Designing a minibinder for a DUF6916 protein

The target was a DUF6916 domain-containing protein from Acidobacteriota, and the sequence used may be just one domain of it. Its binding site was a stretch of beta strands with adjoining loops.

Target sequence: MMVASLTHNVFAELVNTKFRVQLDENKTGETELVEVSELLIFPHQEHFSIVFRGPNEMQLGQGMRRFEHDQMGDFDLFIVPIRQDEQGLYYEAVFNRFRGHDQERPVS

Starting binder, 93 residues: SGLHKELERLLRARGVDLSGISEEIKKKSVSDILSGYSEEEAKEVLREAVEELEEPIEFHKKGIKGLSEEQKEIVLMGFFNYILFKIAKIAKR

Backbone model:
Amino acid sequence: MMVASLTHNVFAELVNTKFRVQLDENKTGETELVEVSELLIFPHQEHFSIVFRGPNEMQLGQGMRRFEHDQMGDFDLFIVPIRQDEQGLYYEAVFNRFRGHDQERPVS
Amino acid sequence: SGLHKELERLLRARGVDLSGISEEIKKKSVSDILSGYSEEEAKEVLREAVEELEEPIEFHKKGIKGLSEEQKEIVLMGFFNYILFKIAKIAKR
């Protein structure tokens, strides 16, 4: 599936909003987007991440999951469970982009 | 040896084996992130990153049980990208 419009600035505007995640064919769970990292820039790479919190009983494993959001529609993300506390289980998705052709950034 | 080999050593000690990922990808990605560090400083960043991965590593190890080899390859690449992000985050502190 294509993830062409999943950008840092779009997610940054949607912190604290609800994202539904498909648990199986007939079930969805509700998560909240709780964090969007800063955009980290390196000579040939850019990175950022997002973190969702879901209820502890939901218990998704690591893997590709289908998400749905009222403003973004449907998309697939690879998520990693990263920690658990009394408020829920947290899942992180990362975005790594190569910028090998950012050859000039004029300094006026 | 290169910094990607040190990362592999640290992860293998915790039960994560990156040998299924291309050497070229591992080398280029790790060295680019750590290009501003001396070798000794870069190794310290890698150690710190792996220490912060304790819970994610345990979830990873549990999550791959019962997966086909094809599924394990997909999951490993995703987890490797996650590891790179943690290194990147520490490198930018």
């Amino acid at each position: 599936m294509m993830v062409a419009s999943l950008t840092h600035n779009v997610f940054a505007e949607l912190v604290n909003t609800k994202f539904r995640v498909q648990l199986d064919e007939n079930k969805t769970g509700e998560t909240e987007l709780v964090e969007v990292s800063e955009l980290l820039i390196f000579p040939h790479q850019e990175h950022f991440s997002i973190v969702f919190r879901g209820p502890n009983e939901m218990q998704l494993g690591q893997g590709m999951r289908r998400f749905e959001h009222d403003q973004m529609g449907d998309f697939d993300l690879f998520i990693v469970p990263i920690r658990q506390d009394e408020q829920g289980l947290y899942y992180e998705a990362v975005f790594n982009r190569f910028r090998g052709h950012d050859q000039e950034r004029p300094v006026s | 040896s290169g910094l990607h080999k040190e990362l592999e050593r640290l992860l293998r000690a915790r039960g994560v084996d990156l040998s299924g990922i291309s050497e070229e990808i591992k080398k280029k990605s790790v060295s680019d992130i750590l290009s501003g560090y001396s070798e000794e400083e870069a190794k310290e960043v890698l150690r710190e990153a792996v220490e912060e991965l304790e819970e994610p590593i345990e979830f990873h190890k549990k999550g791959i049980k019962g997966l086909s080899e094809e599924q394990k390859e997909i999951v490993l690449m995703g987890f490797f990208n996650y590891i790179l992000f943690k290194i990147a985050k520490i490198a930018k502190r």

The target's strands offered nonpolar side chains, including L40, F42, F78, V80 and V94, among polar ones such as Q45, H47, S49, E92 and N96. Its loops contributed P43, H44, G61 and Q62. The starting binder, which served as the first lead, met this surface with its second, third and fourth helices. All structures and binding outcomes here were computed, not measured.

Variant 1. With L11V and K86R, the complex was predicted to form about as readily as with the starting binder. Position 11, in the binder's first helix, had no steady target contact either way. In the fourth helix, K86 had formed a salt bridge with target E92, which arginine did not keep despite its matching charge. Neither mutation was retained.

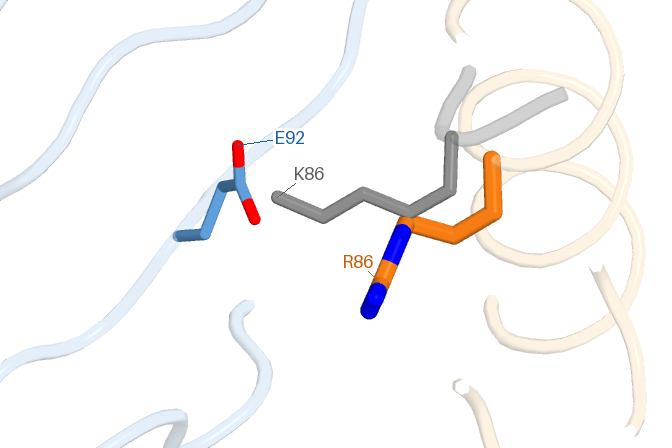
Binder mutation K86R near target E92, with the old side chain in gray, the new one in orange and target residues in blue. Each close-up shows one of several predicted models, with close polar atoms joined by dashes; the description keeps to bonds found in a majority of the models.

Variant 2. F59V and Y82D together made the binder a far looser predicted partner. Binder F59, in the third helix, had rested on target P81. Binder Y82, in the fourth, had lain across target V80, I82, E92 and V94 and hydrogen-bonded to E92. The variant could not be placed reliably. Aspartate plausibly suited that greasy patch and its neighboring glutamate poorly, but either mutation could have contributed, and both were dropped.

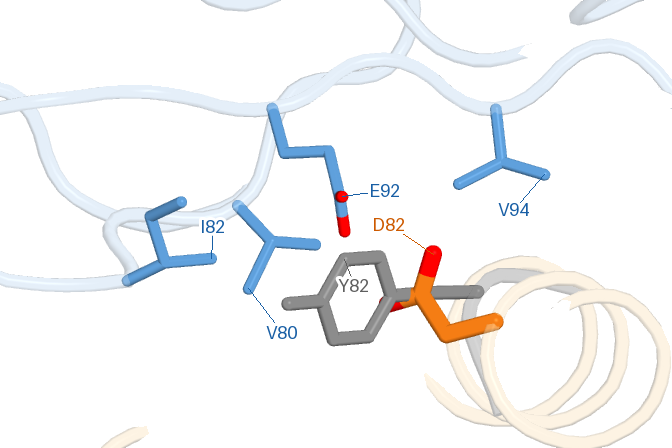
Binder mutation Y82D with target V80, I82, E92 and V94.

Variant 3. The binder bearing F85R was predicted to engage the target less tightly than the current lead. This fourth-helix phenylalanine had covered target L40, H47, F48, S49 and V94. Arginine still reached L40, F48 and V94 and added a hydrogen bond to target S37, but lost H47 and S49. A bulky, charged group may have been costly on this largely nonpolar surface. It was set aside.

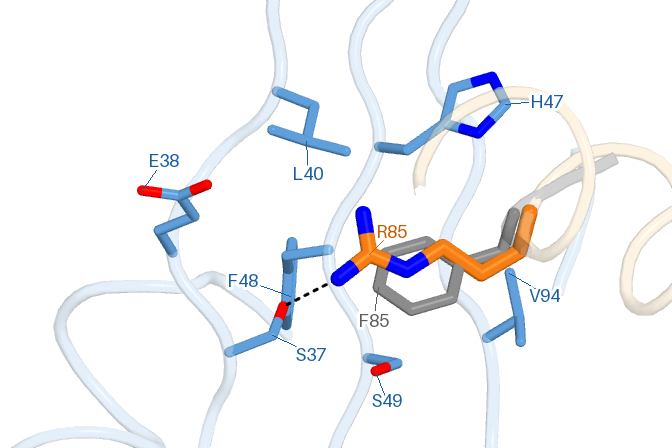
Binder mutation F85R with target S37, L40, H47, F48, S49 and V94.

Variant 4. After K86S, the modelled complex formed about as readily as before. The short, neutral serine gave up the salt bridge to target E92 and made no steady contact in its place. As in variant 1, that charge pair seemed to be worth little, perhaps because water competed for it. The lead stayed the same.

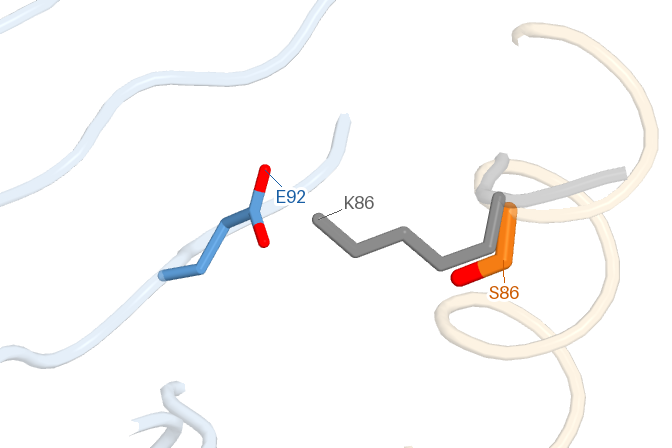
Binder mutation K86S with target E92.

Variant 5. K92S left the binder an essentially unchanged partner in the prediction. Near the end of the fourth helix, the lysine had lain against target L40 and F42 and hydrogen-bonded to the backbone of I41. Serine only grazed the area. Binder A91 picked up target F42, possibly compensating, while binder V75 lost target F78. The mutation was not kept.

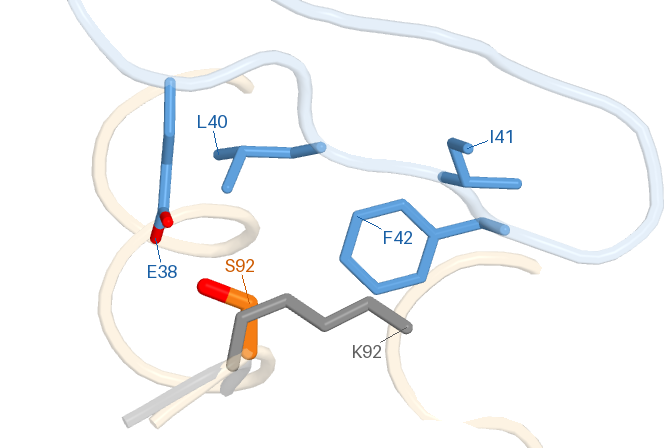
Binder mutation K92S with target E38, L40, I41 and F42.

Variant 6. Carrying I33L, the binder was expected to engage about as tightly as the current lead. In the second helix, isoleucine had touched target F42, and leucine extended this to Q45 and H47. Rearranging a nonpolar side chain of the same size broadened the contact without a clear gain, so isoleucine stayed.

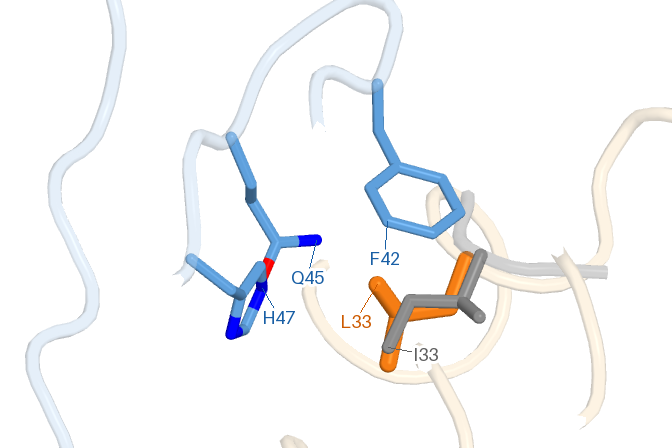
Binder mutation I33L with target F42, Q45 and H47.

Variant 7. With G63A, the complex was predicted to form more readily. The glycine, in the binder's third helix, had made no steady contact. Alanine's methyl group settled against target Q62, and the backbone of binder P56 gained a hydrogen bond to the same glutamine. Alanine also favors helices more than glycine does, so it may have steadied this segment. This variant became the lead.

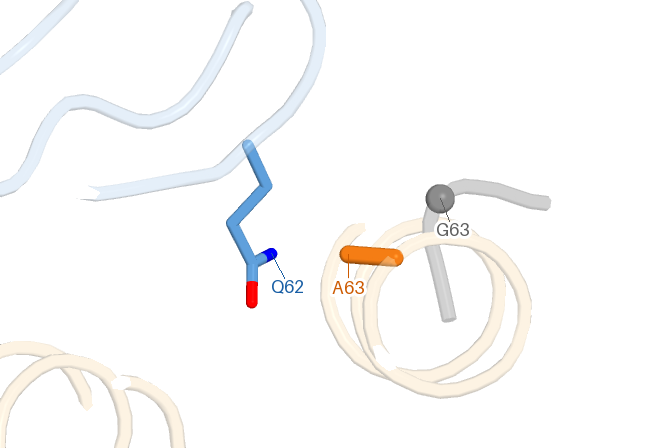
Binder mutation G63A with target Q62.

Variant 8. Introducing K89R gave neither a tighter nor a looser predicted partner. Both side chains at this fourth-helix position merely brushed target L40, so the swap kept the positive charge and added nothing. Binder N81 lost its hydrogen bond to target N96 without an evident penalty. The lysine remained.

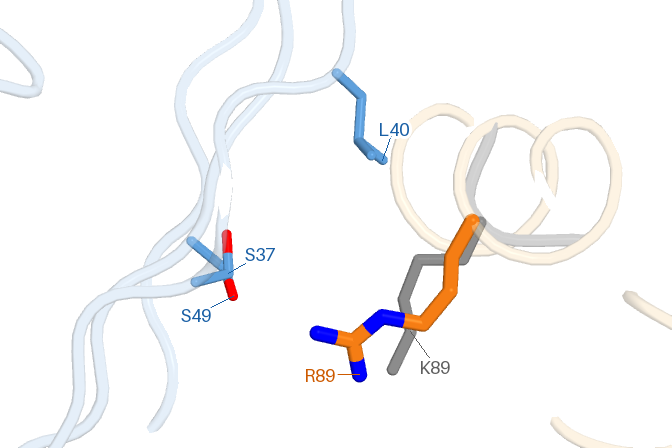
Binder mutation K89R with target S37, L40 and S49.

Variant 9. The binder bearing V75M and F85S, both in the fourth helix, engaged more tightly than the current lead in the model. Valine had touched target F78, and the longer, flexible methionine reached Q62 and G63 as well. Serine kept only target V94 from phenylalanine's broad footprint, but binder K89 now hydrogen-bonded to target S49 and formed a salt bridge with E92, perhaps using the vacated room. Binder P56 and A63 lost target Q62, and binder F79 lost target F78. Neither mutation could be credited alone, though the ring at 85 was evidently not essential. Both were carried forward.

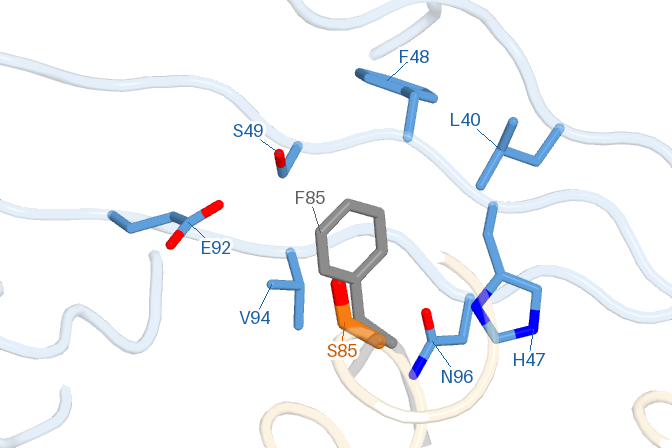
Binder mutation F85S with target L40, H47, S49, E92 and V94.

Variant 10. D32I was predicted to make the complex form less readily. From the second helix, the aspartate had nestled against target P43, H44 and Q45, hydrogen-bonding to the backbone of H44 and Q45 and to the Q45 side chain. Isoleucine's side chain cannot make such bonds, and it held no steady contact. Binder S29 and K89 lost their polar links too, which new packing by the third helix apparently did not offset. The aspartate stayed.

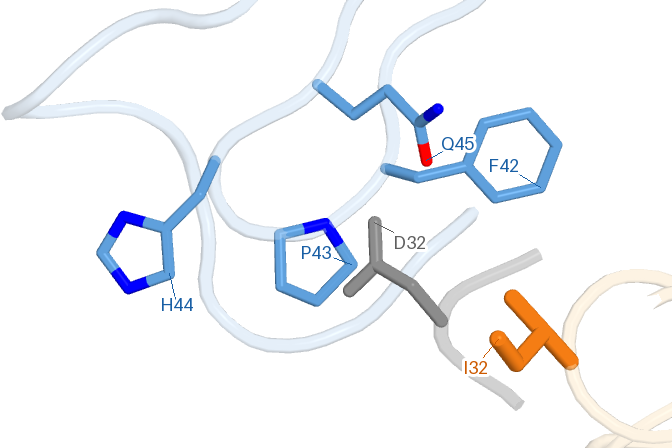
Binder mutation D32I with target F42, P43, H44 and Q45.

Variant 11. With A88Q, the target was expected to find the binder much the same partner. Alanine, in the fourth helix, had fitted against target F42 and H47. The larger glutamine met L40 instead, and the binder shifted. Binder I25 and S29 reached target F98 and binder K28 reached H44, while links from binder H60 and M75 to target Q62, and the hydrogen bond from binder Y82 to target E92, disappeared. The trade seemed even and was not adopted.

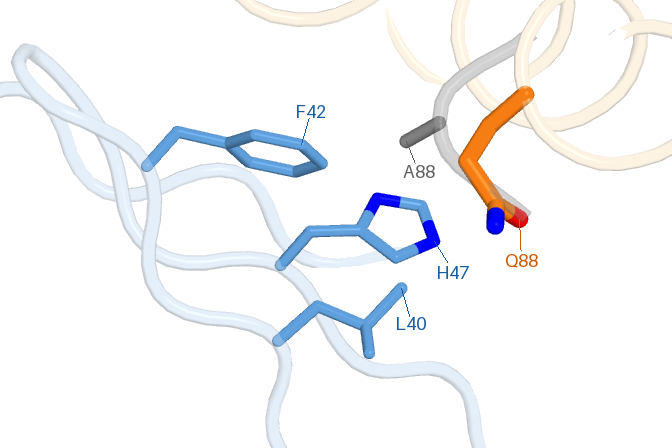
Binder mutation A88Q with target L40, F42 and H47.

Variant 12. The binder bearing G78A was predicted to engage more tightly than the current lead. This fourth-helix glycine had scarcely reached the target's own F78, whereas alanine packed against the ring, probably filling a small gap and firming the helix. Binder P56 regained its backbone hydrogen bond to target Q62 and met V80, and binder I33 met target Q45. Although binder H60 lost its bond to target Q62 and binder M75 lost target Q62 and G63, this became the lead.

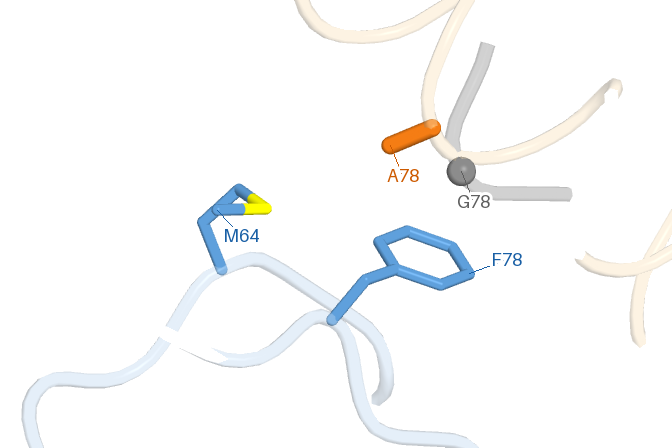
Binder mutation G78A with target M64 and F78.

Variant 13. With A88G and K92Q, the computed complex formed about as readily as before. Glycine reduced alanine's contact with target F42 and H47 to a light touch. Glutamine preserved lysine's packing on target L40 and F42, but not its hydrogen bond to the I41 backbone. Binder I33 gained target H47, and binder N81 traded its bond to target N96 for contact with V107. This end of the fourth helix again looked tolerant, and neither mutation was kept.

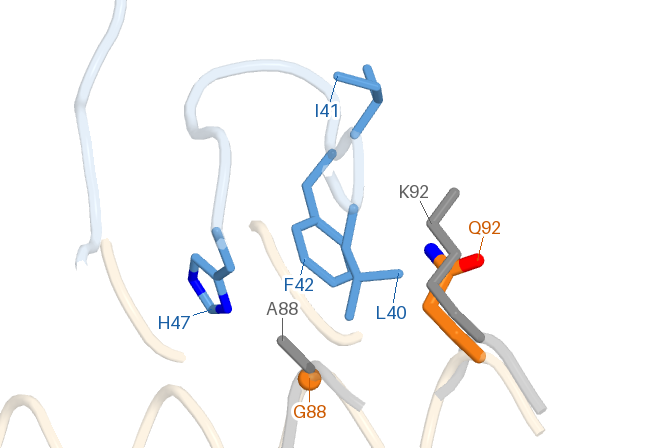
Binder mutations K92Q and A88G with target L40, I41, F42 and H47.

Variant 14. D32G and K89L together produced a looser predicted partner. Glycine gave up the aspartate's hydrogen bonds to target H44 and Q45, only skimming that region. Leucine gave up the lysine's links to target S49 and E92 and just grazed L40. The decline fitted the earlier loss of D32, but the share due to K89L could not be separated. Both were discarded.

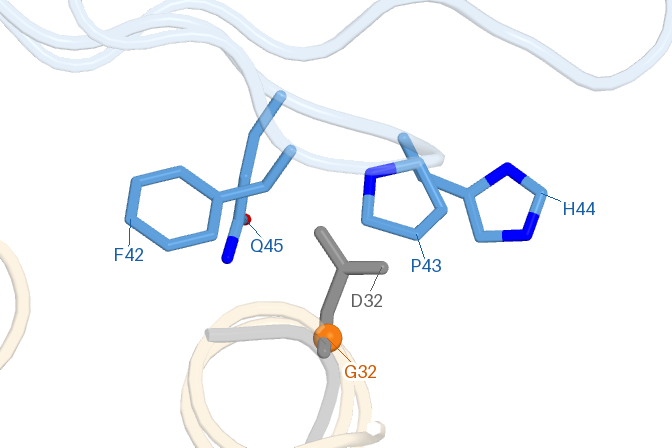
Binder mutation D32G with target F42, P43, H44 and Q45.

Variant 15. Carrying F79Y, the binder was predicted to engage far less tightly than the current lead. The fourth-helix ring still touched target F78 and now met Q62 too. Around it, binder P56 lost its hydrogen bond to target Q62 while binder H60 gained one, and binder F59 moved from target G61 and Q62 to P81. The added hydroxyl may have unsettled the third helix, though these contacts did not fully explain so large a drop. Phenylalanine stayed.

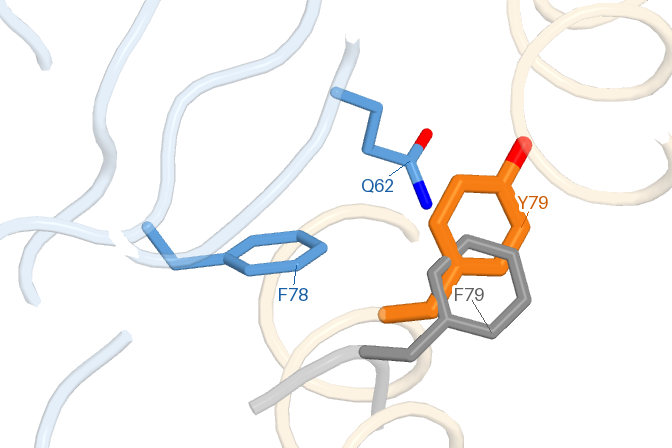
Binder mutation F79Y with target Q62 and F78.

Variant 16. After S35F and P56Y, the complex was expected to form far less readily. In a binder loop, phenylalanine turned serine's faint contact with target P43 into packing. In the third helix, tyrosine kept proline's contact with target V80 but lost the backbone hydrogen bond to Q62. Binder F79 and Y82 also lost target F78, and binder F59 lost target G61. Added bulk may have disturbed the fit, but neither mutation was tested alone, and neither was retained.

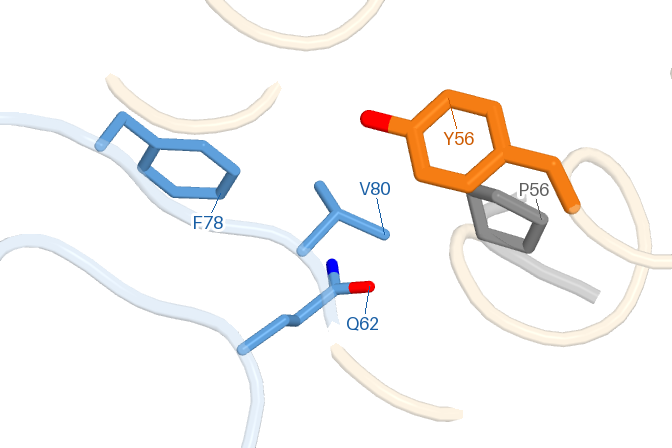
Binder mutation P56Y with target Q62, F78 and V80.

Variant 17. D32W made the binder a far looser partner in the model. Tryptophan lay against target H44 and F98 but replaced none of the aspartate's hydrogen bonds. Binder S29 also lost its bond to target Q45, and binder I33 lost target F42. As with isoleucine, a nonpolar side chain appeared to be a poor match for this polar turn, and it was rejected.

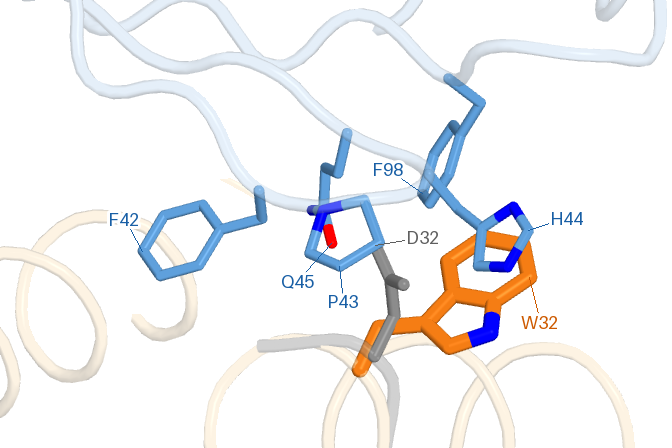
Binder mutation D32W with target F42, P43, H44, Q45 and F98.

The best design overall was the lead from variant 12, carrying G63A, V75M, G78A and F85S. It was predicted to bind far better than the starting design, with a confidently modelled interface.

Final binder: SGLHKELERLLRARGVDLSGISEEIKKKSVSDILSGYSEEEAKEVLREAVEELEEPIEFHKKAIKGLSEEQKEIMLMAFFNYILSKIAKIAKR

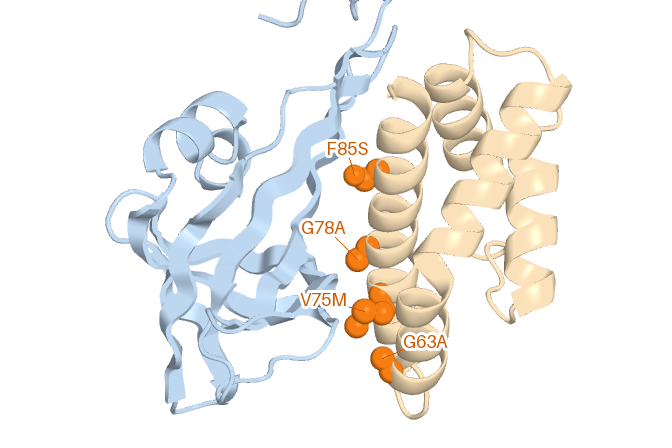
The whole final complex, with the target in pale blue, the binder in pale orange and side chains that differ from the start as orange spheres.

For this target, the predictions favored a small hydrogen-bond acceptor at binder position 32, where aspartate gripped target H44 and Q45. They also favored nonpolar packing around target F78, supplied by binder M75, A78 and F79. Binder Y82 spanned target F78, V80 and V94 and bonded to E92, while binder P56 and F59 met the target's Q62 loop, although these binder residues were only changed in pairs. Alanine was preferred to glycine at binder positions 63 and 78. Serine at 85 was favored in combination with M75, in a design where binder K89 reached target S49 and E92. Binder positions 33, 86, 88 and 92 tolerated the substitutions tried.

The predictions argued against nonpolar replacements for binder D32, tyrosine at 79 and arginine at 85, and against the pairs F59V with Y82D, D32G with K89L, and S35F with P56Y. On the whole, they favored preserving the hydrogen bonds at target H44 and Q45 and tightening the fit elsewhere with modest side chains.